Scientist: Which surface of the target does this nanobody cover?

Colleague: A largely hydrophobic patch of strands and helices, with acidic residues along one edge. The target is a putative Se/S carrier protein-like domain-containing protein from Carboxydocella. All the structures and binding effects here come from prediction, not laboratory measurement.

Scientist: Here are the sequences, each numbered sequentially rather than by an antibody scheme.

Target: MIRELIKLKNFCCLVFSSAQQALAAEHIVDTRALPALIIPTPRIITASCGLSLKCRLEDEATVTAVLRAEGIEPEACYICTEGQLPVLKWKGT

Starting nanobody: QVQLVESGGGLVQAGGSLRLSCAASGFTGPPYYMAWYRQAPGKEREWVAAIFSDDGTAKYADSVKGRFTISRDNAKNTVYLQMNSLKPEDTAVYYCYVKSEGGYWGQGTQVTVSA

Predicted starting complex, target first:
Amino acid sequence: MIRELIKLKNFCCLVFSSAQQALAAEHIVDTRALPALIIPTPRIITASCGLSLKCRLEDEATVTAVLRAEGIEPEACYICTEGQLPVLKWKGT
Amino acid sequence: QVQLVESGGGLVQAGGSLRLSCAASGFTGPPYYMAWYRQAPGKEREWVAAIFSDDGTAKYADSVKGRFTISRDNAKNTVYLQMNSLKPEDTAVYYCYVKSEGGYWGQGTQVTVSA
Repeated sequence: MIRELIKLKNFCCLVFSSAQQALAAEHIVDTRALPALIIPTPRIITASCGLSLKCRLEDEATVTAVLRAEGIEPEACYICTEGQLPVLKWKGT
Repeated sequence: QVQLVESGGGLVQAGGSLRLSCAASGFTGPPYYMAWYRQAPGKEREWVAAIFSDDGTAKYADSVKGRFTISRDNAKNTVYLQMNSLKPEDTAVYYCYVKSEGGYWGQGTQVTVSA
């Protein structure tokens, strides 16, 4: 599970407004066994915080829905594709 | 059985240095993410620094950048926090956190920085 996510080259990157928010999200991932992984925010993404969540493209909607239900709104979501610049998928409110 | 053993805390004067260690054992897979957190009395636990095992990337909270350095010994599954130029505001219990298949916390080590 974690090894598969570590190797994933095409993924969604959820960025957060603070390290506190990112780590609260990581705690929820851990306790709810969500298919997501804390990573360093890719250097080419401008974000308020250097910690992000990585997940499969197909899992992003579920991961985001759970975070929102726990009161965490990610700053933005990017689609990261090997060999390409990240593409903004959505911005949080 | 996962075990995290923290050491290196103590009392130090402002401007001094300490080095914290966290020895991790009993993991079924290699640790992926190793981090230090701290908690001052009456405050929430806050993240201090992290190191990622796959590429050795280190990240730091703004309050400690340039003063603290996280590192690891690959052979021993040990993570270190070198704390330089310590301030009274750094006074806290420091916790080791390690993620592999699950997340695990150490017992904490007290760091006290006197004026």

Round one changes the binder's phenylalanine 52 to tyrosine and glycine 102 to proline. Phe52, in CDR2, rests on the target's Ile38, Ile39, Pro40 and Leu51, while Gly102, in CDR3, grazes Asp30. What would happen to binding?

Colleague: It would probably weaken, and no reliable pose emerges. A hydroxyl may suit that hydrophobic patch poorly, or proline may strain the loop, but the two can't be separated.

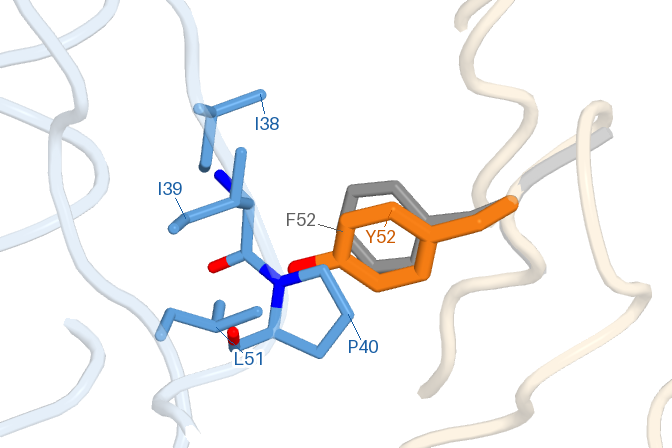
Phenylalanine 52 to tyrosine, overlaid on the earlier pose near Ile38, Ile39, Pro40 and Leu51, with the old side chain gray, the new one orange and target residues blue. These views use one predicted model apiece and draw its polar contacts as dashes; the description keeps to bonds found in a majority of the models.

Scientist: Tyr32, in CDR1, contacts the target's Ile6, Leu37 and Ile38 and hydrogen-bonds to the Ile38 backbone. Does tyrosine 32 to phenylalanine improve the fit?

Colleague: No, predicted binding is essentially unchanged. Phe32 keeps Ile6 and Leu37, but both it and Phe52 lose Ile38. The hydrogen bond seems dispensable. We keep the starting design.

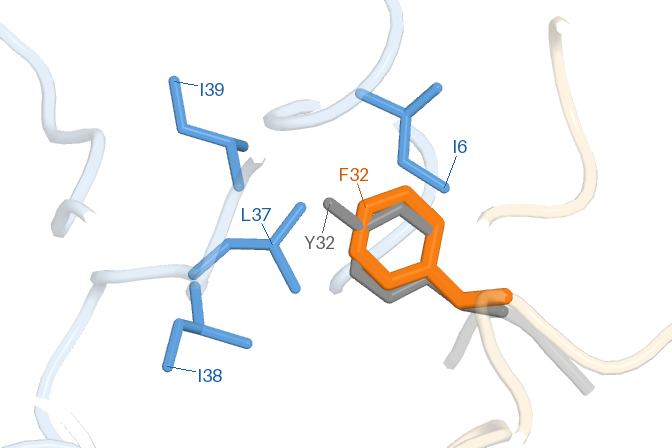
Tyrosine 32 to phenylalanine, beside target Ile6, Leu37 and Ile38.

Scientist: In CDR3, the backbone of Gly103 hydrogen-bonds to the target's Asp30. Is the glycine 103 to lysine variant a stronger binder?

Colleague: Yes, it's predicted to be far stronger, and it becomes the working design. Lys103 lies against Asp30, and positive charge plausibly suits that acidic edge. Elsewhere, the binder's Lys59 gains contact with Gly50 and Lys99 with Ile2, while its Tyr37 leaves Leu23 and Tyr97 loses a hydrogen bond to Glu26.

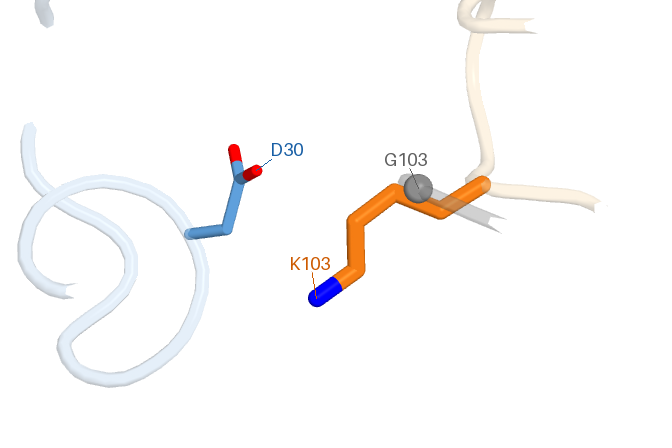
Glycine 103 to lysine, beside target Asp30.

Scientist: Lys99, also in CDR3, touches the target's Ile2 and forms salt bridges with Glu26 and Asp30. Would lysine 99 to histidine bind better or worse than the working design?

Colleague: Far worse in the prediction, with no dependable pose. Histidine is shorter and mostly neutral, so it probably can't hold both carboxylates.

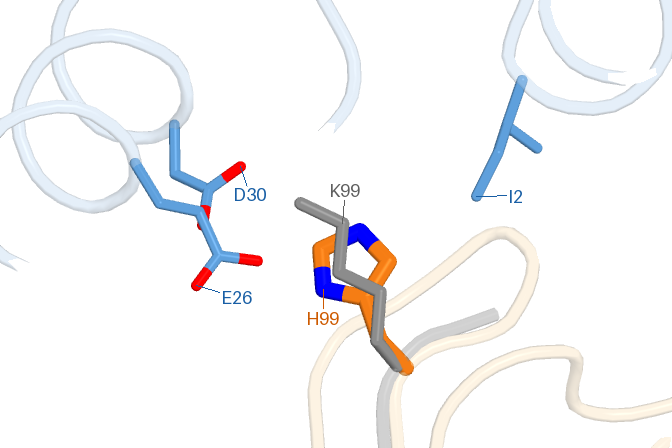
Lysine 99 to histidine, overlaid on the earlier pose near target Ile2, Glu26 and Asp30.

Scientist: Consider tyrosine 33 to isoleucine, in CDR1. In the working design, Tyr33 lies against the target's Glu26 and Ile38 and hydrogen-bonds to Glu26. Does the substitution raise, lower or preserve binding?

Colleague: It lowers predicted binding. Ile33 only brushes Ile38 and loses Glu26, likely for want of reach and a hydroxyl. A new salt bridge from Lys103 to Asp30 doesn't compensate.

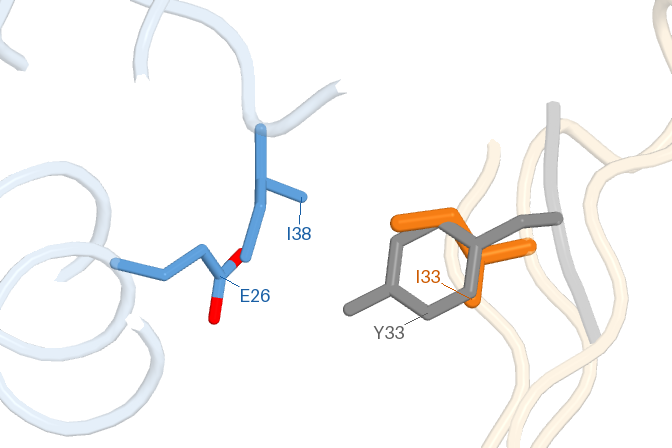
Tyrosine 33 to isoleucine, beside target Glu26 and Ile38.

Scientist: Suppose we change tyrosine 32 to tryptophan and, in CDR3, serine 100 to isoleucine. Tyr32 now touches the target's Ile2, Ile6 and Leu37 and bonds to the Ile38 backbone. Ser100 grazes Ile2. What happens?

Colleague: Binding would probably weaken. Trp32 keeps the hydrogen bond and trades Ile2 for Ile39, while Ile100 still only skims Ile2. The larger ring may fit awkwardly, though this pair doesn't isolate it.

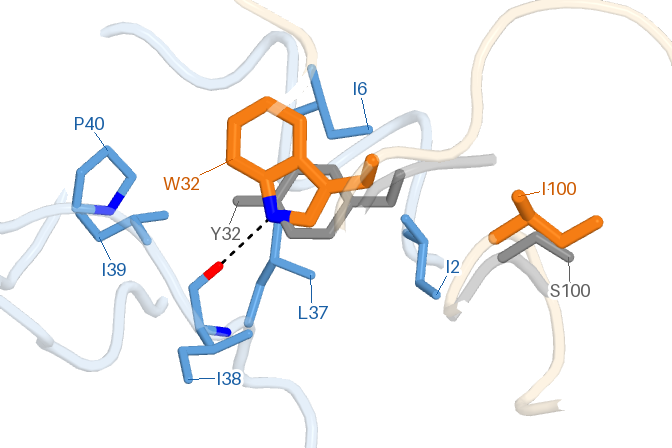
Tyrosine 32 to tryptophan and serine 100 to isoleucine, near target Ile2, Ile6, Leu37 and Ile39.

Scientist: Does tyrosine 32 to valine improve on that ring's fit against Ile2, Ile6 and Leu37?

Colleague: No, modelled binding stays about level, and we keep tyrosine. Val32 touches only Leu37, and Lys99 loses Ile2. The contacts don't explain why so little is lost, but an aromatic ring appears optional here.

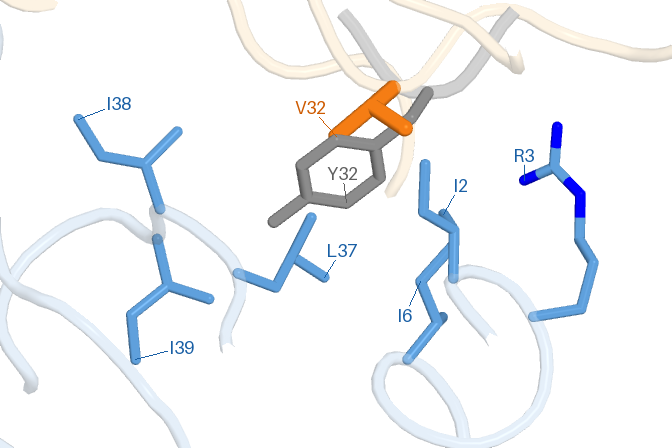
Tyrosine 32 to valine, near target Ile2, Ile6, Leu37 and Ile38.

Scientist: Is lysine 99 to tryptophan, replacing the residue that bridges Glu26 and Asp30, a stronger binder?

Colleague: No, it's predicted to be much weaker, without a trustworthy pose. Presumably a bulky neutral ring can't replace the charge between two acids.

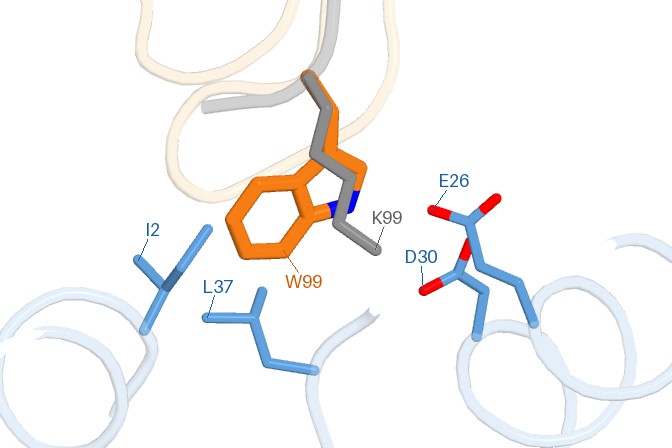
Lysine 99 to tryptophan, overlaid on the earlier pose near target Ile2, Glu26 and Asp30.

Scientist: Thr57, in CDR2, sits on the target's Pro40. Would threonine 57 to tyrosine bind better or worse?

Colleague: Worse, by prediction. Tyr57 keeps Pro40 and adds a hydrogen bond to the target's Arg43, while Tyr32 loses Ile2. The ring may be too large for this spot, despite the extra bond.

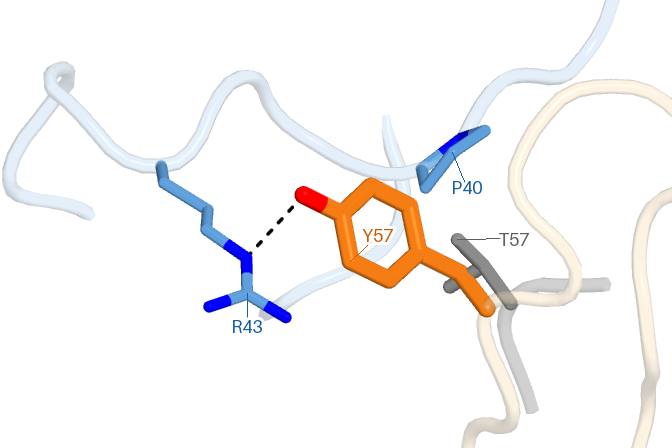
Threonine 57 to tyrosine, beside target Pro40 and Arg43.

Scientist: Consider lysine 99 to arginine, again at the contact with Ile2, Glu26 and Asp30. What does that do?

Colleague: It preserves predicted binding. Arg99 keeps all three contacts, and Lys103 gains a salt bridge to Asp30. A long, positive side chain seems to be what matters. With no clear gain, lysine stays.

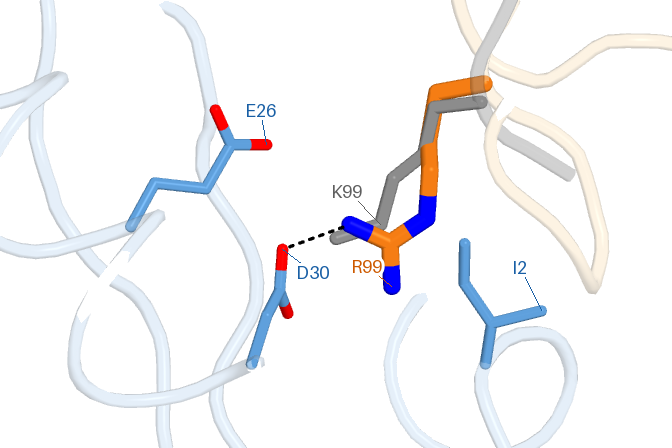
Lysine 99 to arginine, beside target Ile2, Glu26 and Asp30.

Scientist: Suppose we combine phenylalanine 52 to tyrosine, on the patch around Pro40, with lysine 99 to phenylalanine, at the two acids. What would happen?

Colleague: Binding would probably fall sharply, and no convincing pose is found. Losing the charge at 99 could be enough, judging by the other variants, so Tyr52's share is unknown.

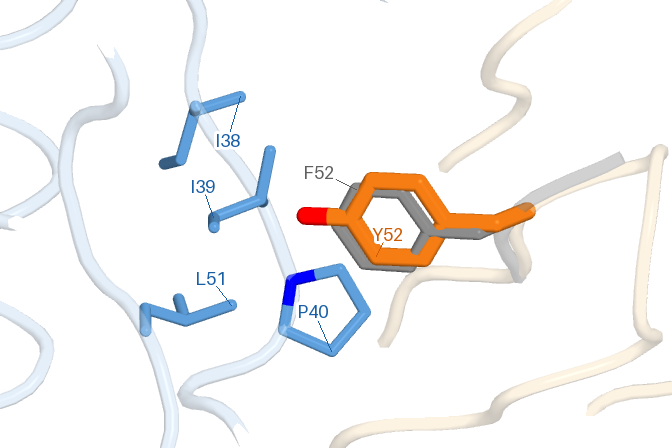
Phenylalanine 52 to tyrosine, overlaid on the earlier pose near target Ile38, Ile39, Pro40 and Leu51.

Scientist: Does threonine 57 to leucine improve the fit where threonine meets Pro40?

Colleague: No, computed binding worsens. Leu57 still meets Pro40, and Tyr32 again loses Ile2. As with tyrosine, extra bulk may be the problem.

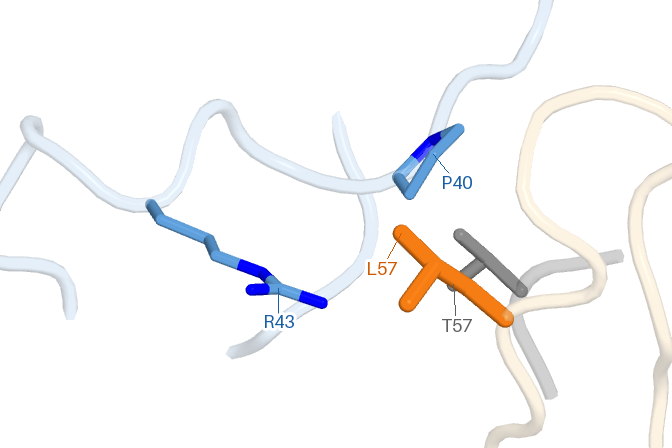
Threonine 57 to leucine, near target Pro40 and Arg43.

Scientist: Is threonine 57 to serine, at that same Pro40 contact, a stronger binder?

Colleague: No, it's expected to bind about as well, so threonine stays. Ser57 keeps Pro40. Tyr32 loses Ile2 here too, so that loss alone can't explain the tyrosine and leucine results. The position seems to prefer a small side chain, perhaps a polar one.

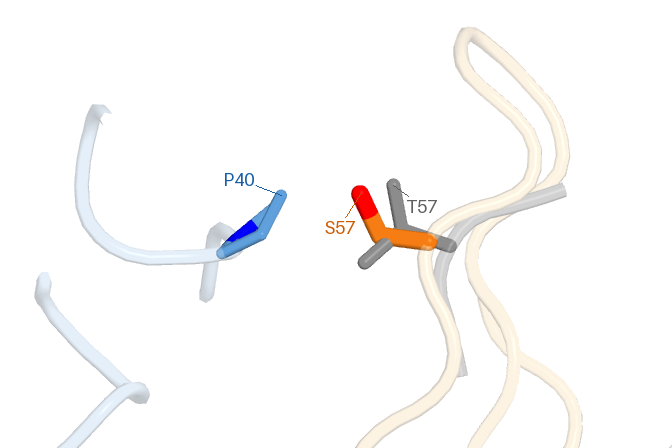
Threonine 57 to serine, beside target Pro40.

Scientist: Phe52 covers Ile38, Ile39, Pro40 and Leu51. Would phenylalanine 52 to aspartate bind better or worse?

Colleague: Much worse in the model, which settles on no credible pose. The substitution removes a broad nonpolar surface and would probably bury a charge among hydrophobic residues.

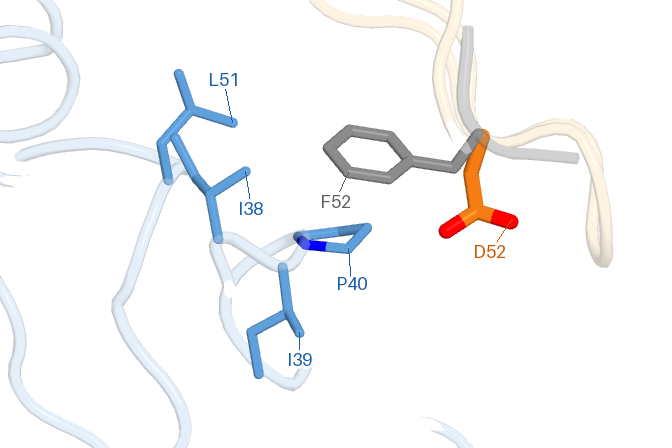
Phenylalanine 52 to aspartate, overlaid on the earlier pose near target Ile38, Ile39, Pro40 and Leu51.

Scientist: Consider tyrosine 32 to tryptophan by itself, where tyrosine meets Ile2, Ile6, Leu37 and the Ile38 backbone. How does binding respond?

Colleague: The prediction drops. Trp32 again exchanges Ile2 for Ile39 and keeps the hydrogen bond, so it hurts even without Ile100. Since phenylalanine and valine are tolerated, excess size is the likely cause.

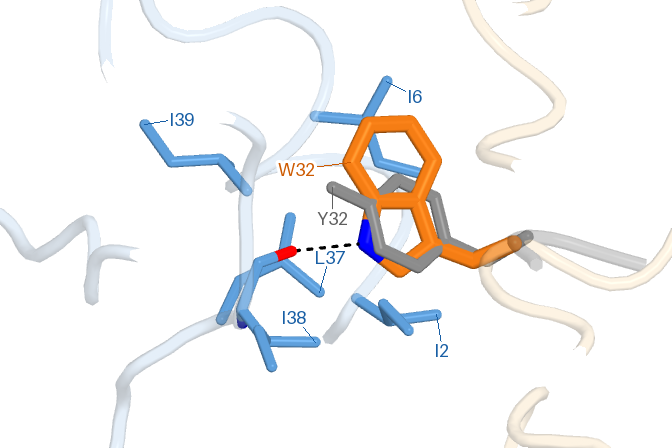
Tyrosine 32 to tryptophan, near target Ile2, Ile6, Leu37, Ile38 and Ile39.

Scientist: Suppose we change tyrosine 32 to aspartate, at that same hydrophobic cluster, and serine 100 to leucine, where serine grazes Ile2. What then?

Colleague: Binding would probably weaken. Asp32 gives up tyrosine's contacts for a salt bridge with the target's Arg3, which Leu100 just brushes. Lys99 loses Ile2, and Lys103 gains its salt bridge to Asp30. Lost hydrophobic contact may outweigh the charge pairs, but neither substitution is isolated.

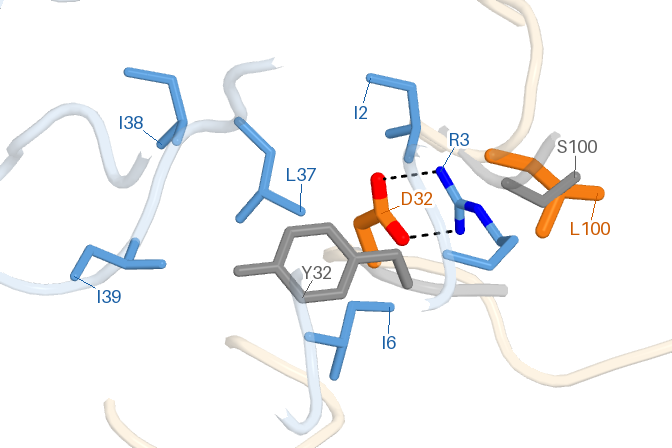
Tyrosine 32 to aspartate and serine 100 to leucine, near target Ile2, Arg3, Ile6 and Leu37.

Scientist: Tyr33 spans Glu26 and Ile38. Does tyrosine 33 to tryptophan improve the fit?

Colleague: No, predicted binding worsens. Trp33 holds Ile38 but loses Glu26, as isoleucine does. That suggests tyrosine's hydroxyl is well placed for the carboxylate.

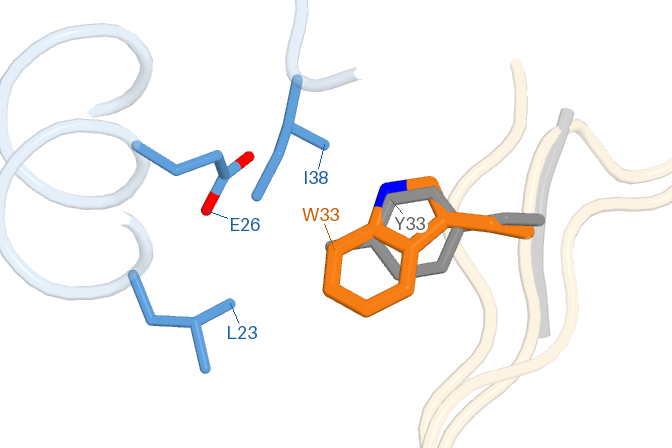
Tyrosine 33 to tryptophan, near target Leu23, Glu26 and Ile38.

Scientist: Neither Gly29 in CDR1 nor Ser53 in CDR2 touches the target consistently. Is a variant with glycine 29 to phenylalanine and serine 53 to isoleucine a stronger binder?

Colleague: Yes, far stronger in the prediction, and it becomes the working design. Phe29 lies against the target's Arg3, while Ile53 makes no lasting contact. An aromatic ring can pair well with arginine, but Ile53 might help by shaping its loop, so neither gets sole credit.

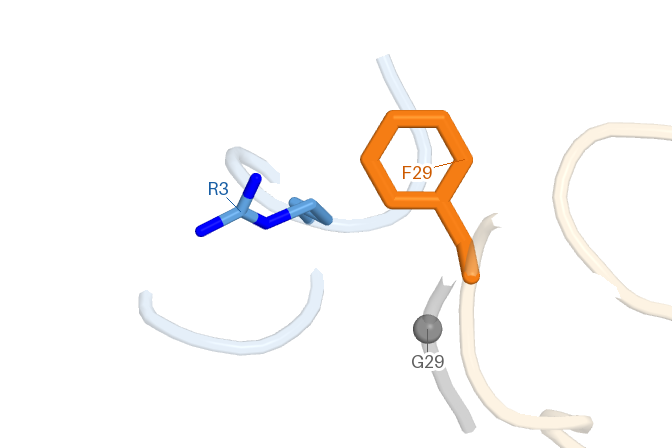
Glycine 29 to phenylalanine, beside target Arg3.

Scientist: Which design is best overall?

Colleague: That one, carrying Phe29, Ile53 and Lys103. It's predicted to bind far better than the start, with a confidently modelled interface in which Lys103 forms a salt bridge with Asp30.

Final nanobody: QVQLVESGGGLVQAGGSLRLSCAASGFTFPPYYMAWYRQAPGKEREWVAAIFIDDGTAKYADSVKGRFTISRDNAKNTVYLQMNSLKPEDTAVYYCYVKSEGKYWGQGTQVTVSA

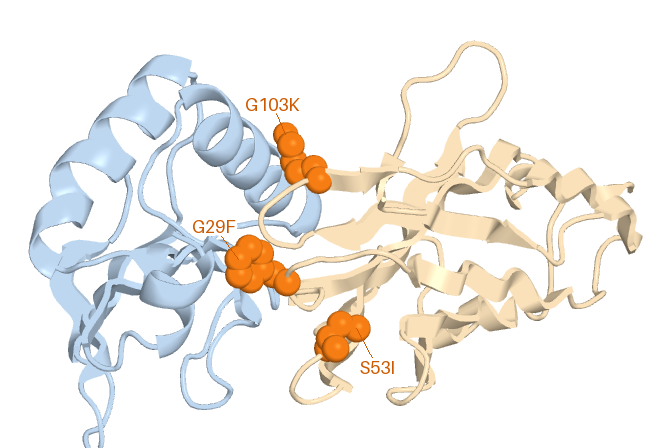
The final complex, with the target pale blue, the binder pale orange and the side chains that differ from the start as orange spheres.

Scientist: So what does this target want from a binder?

Colleague: The predictions favor positive charge facing its Glu26 and Asp30, with lysine or arginine at binder position 99 and lysine at 103. They favor tyrosine at 33, linking Glu26 and Ile38, and phenylalanine at 52, over Ile39, Pro40 and Leu51. The framework's Trp47 covers Ala19, Leu23 and Leu51, and Lys59 covers Pro40, Gly50 and Leu51, though neither is varied. Position 32 tolerates tyrosine, phenylalanine or valine, and 57 suits threonine or serine. Phe29, against Arg3, and Ile53 are favored as a pair. The predictions argue against neutral rings at 99, aspartate at 52, tryptophan at 32, losing the tyrosine at 33, and bulk at 57.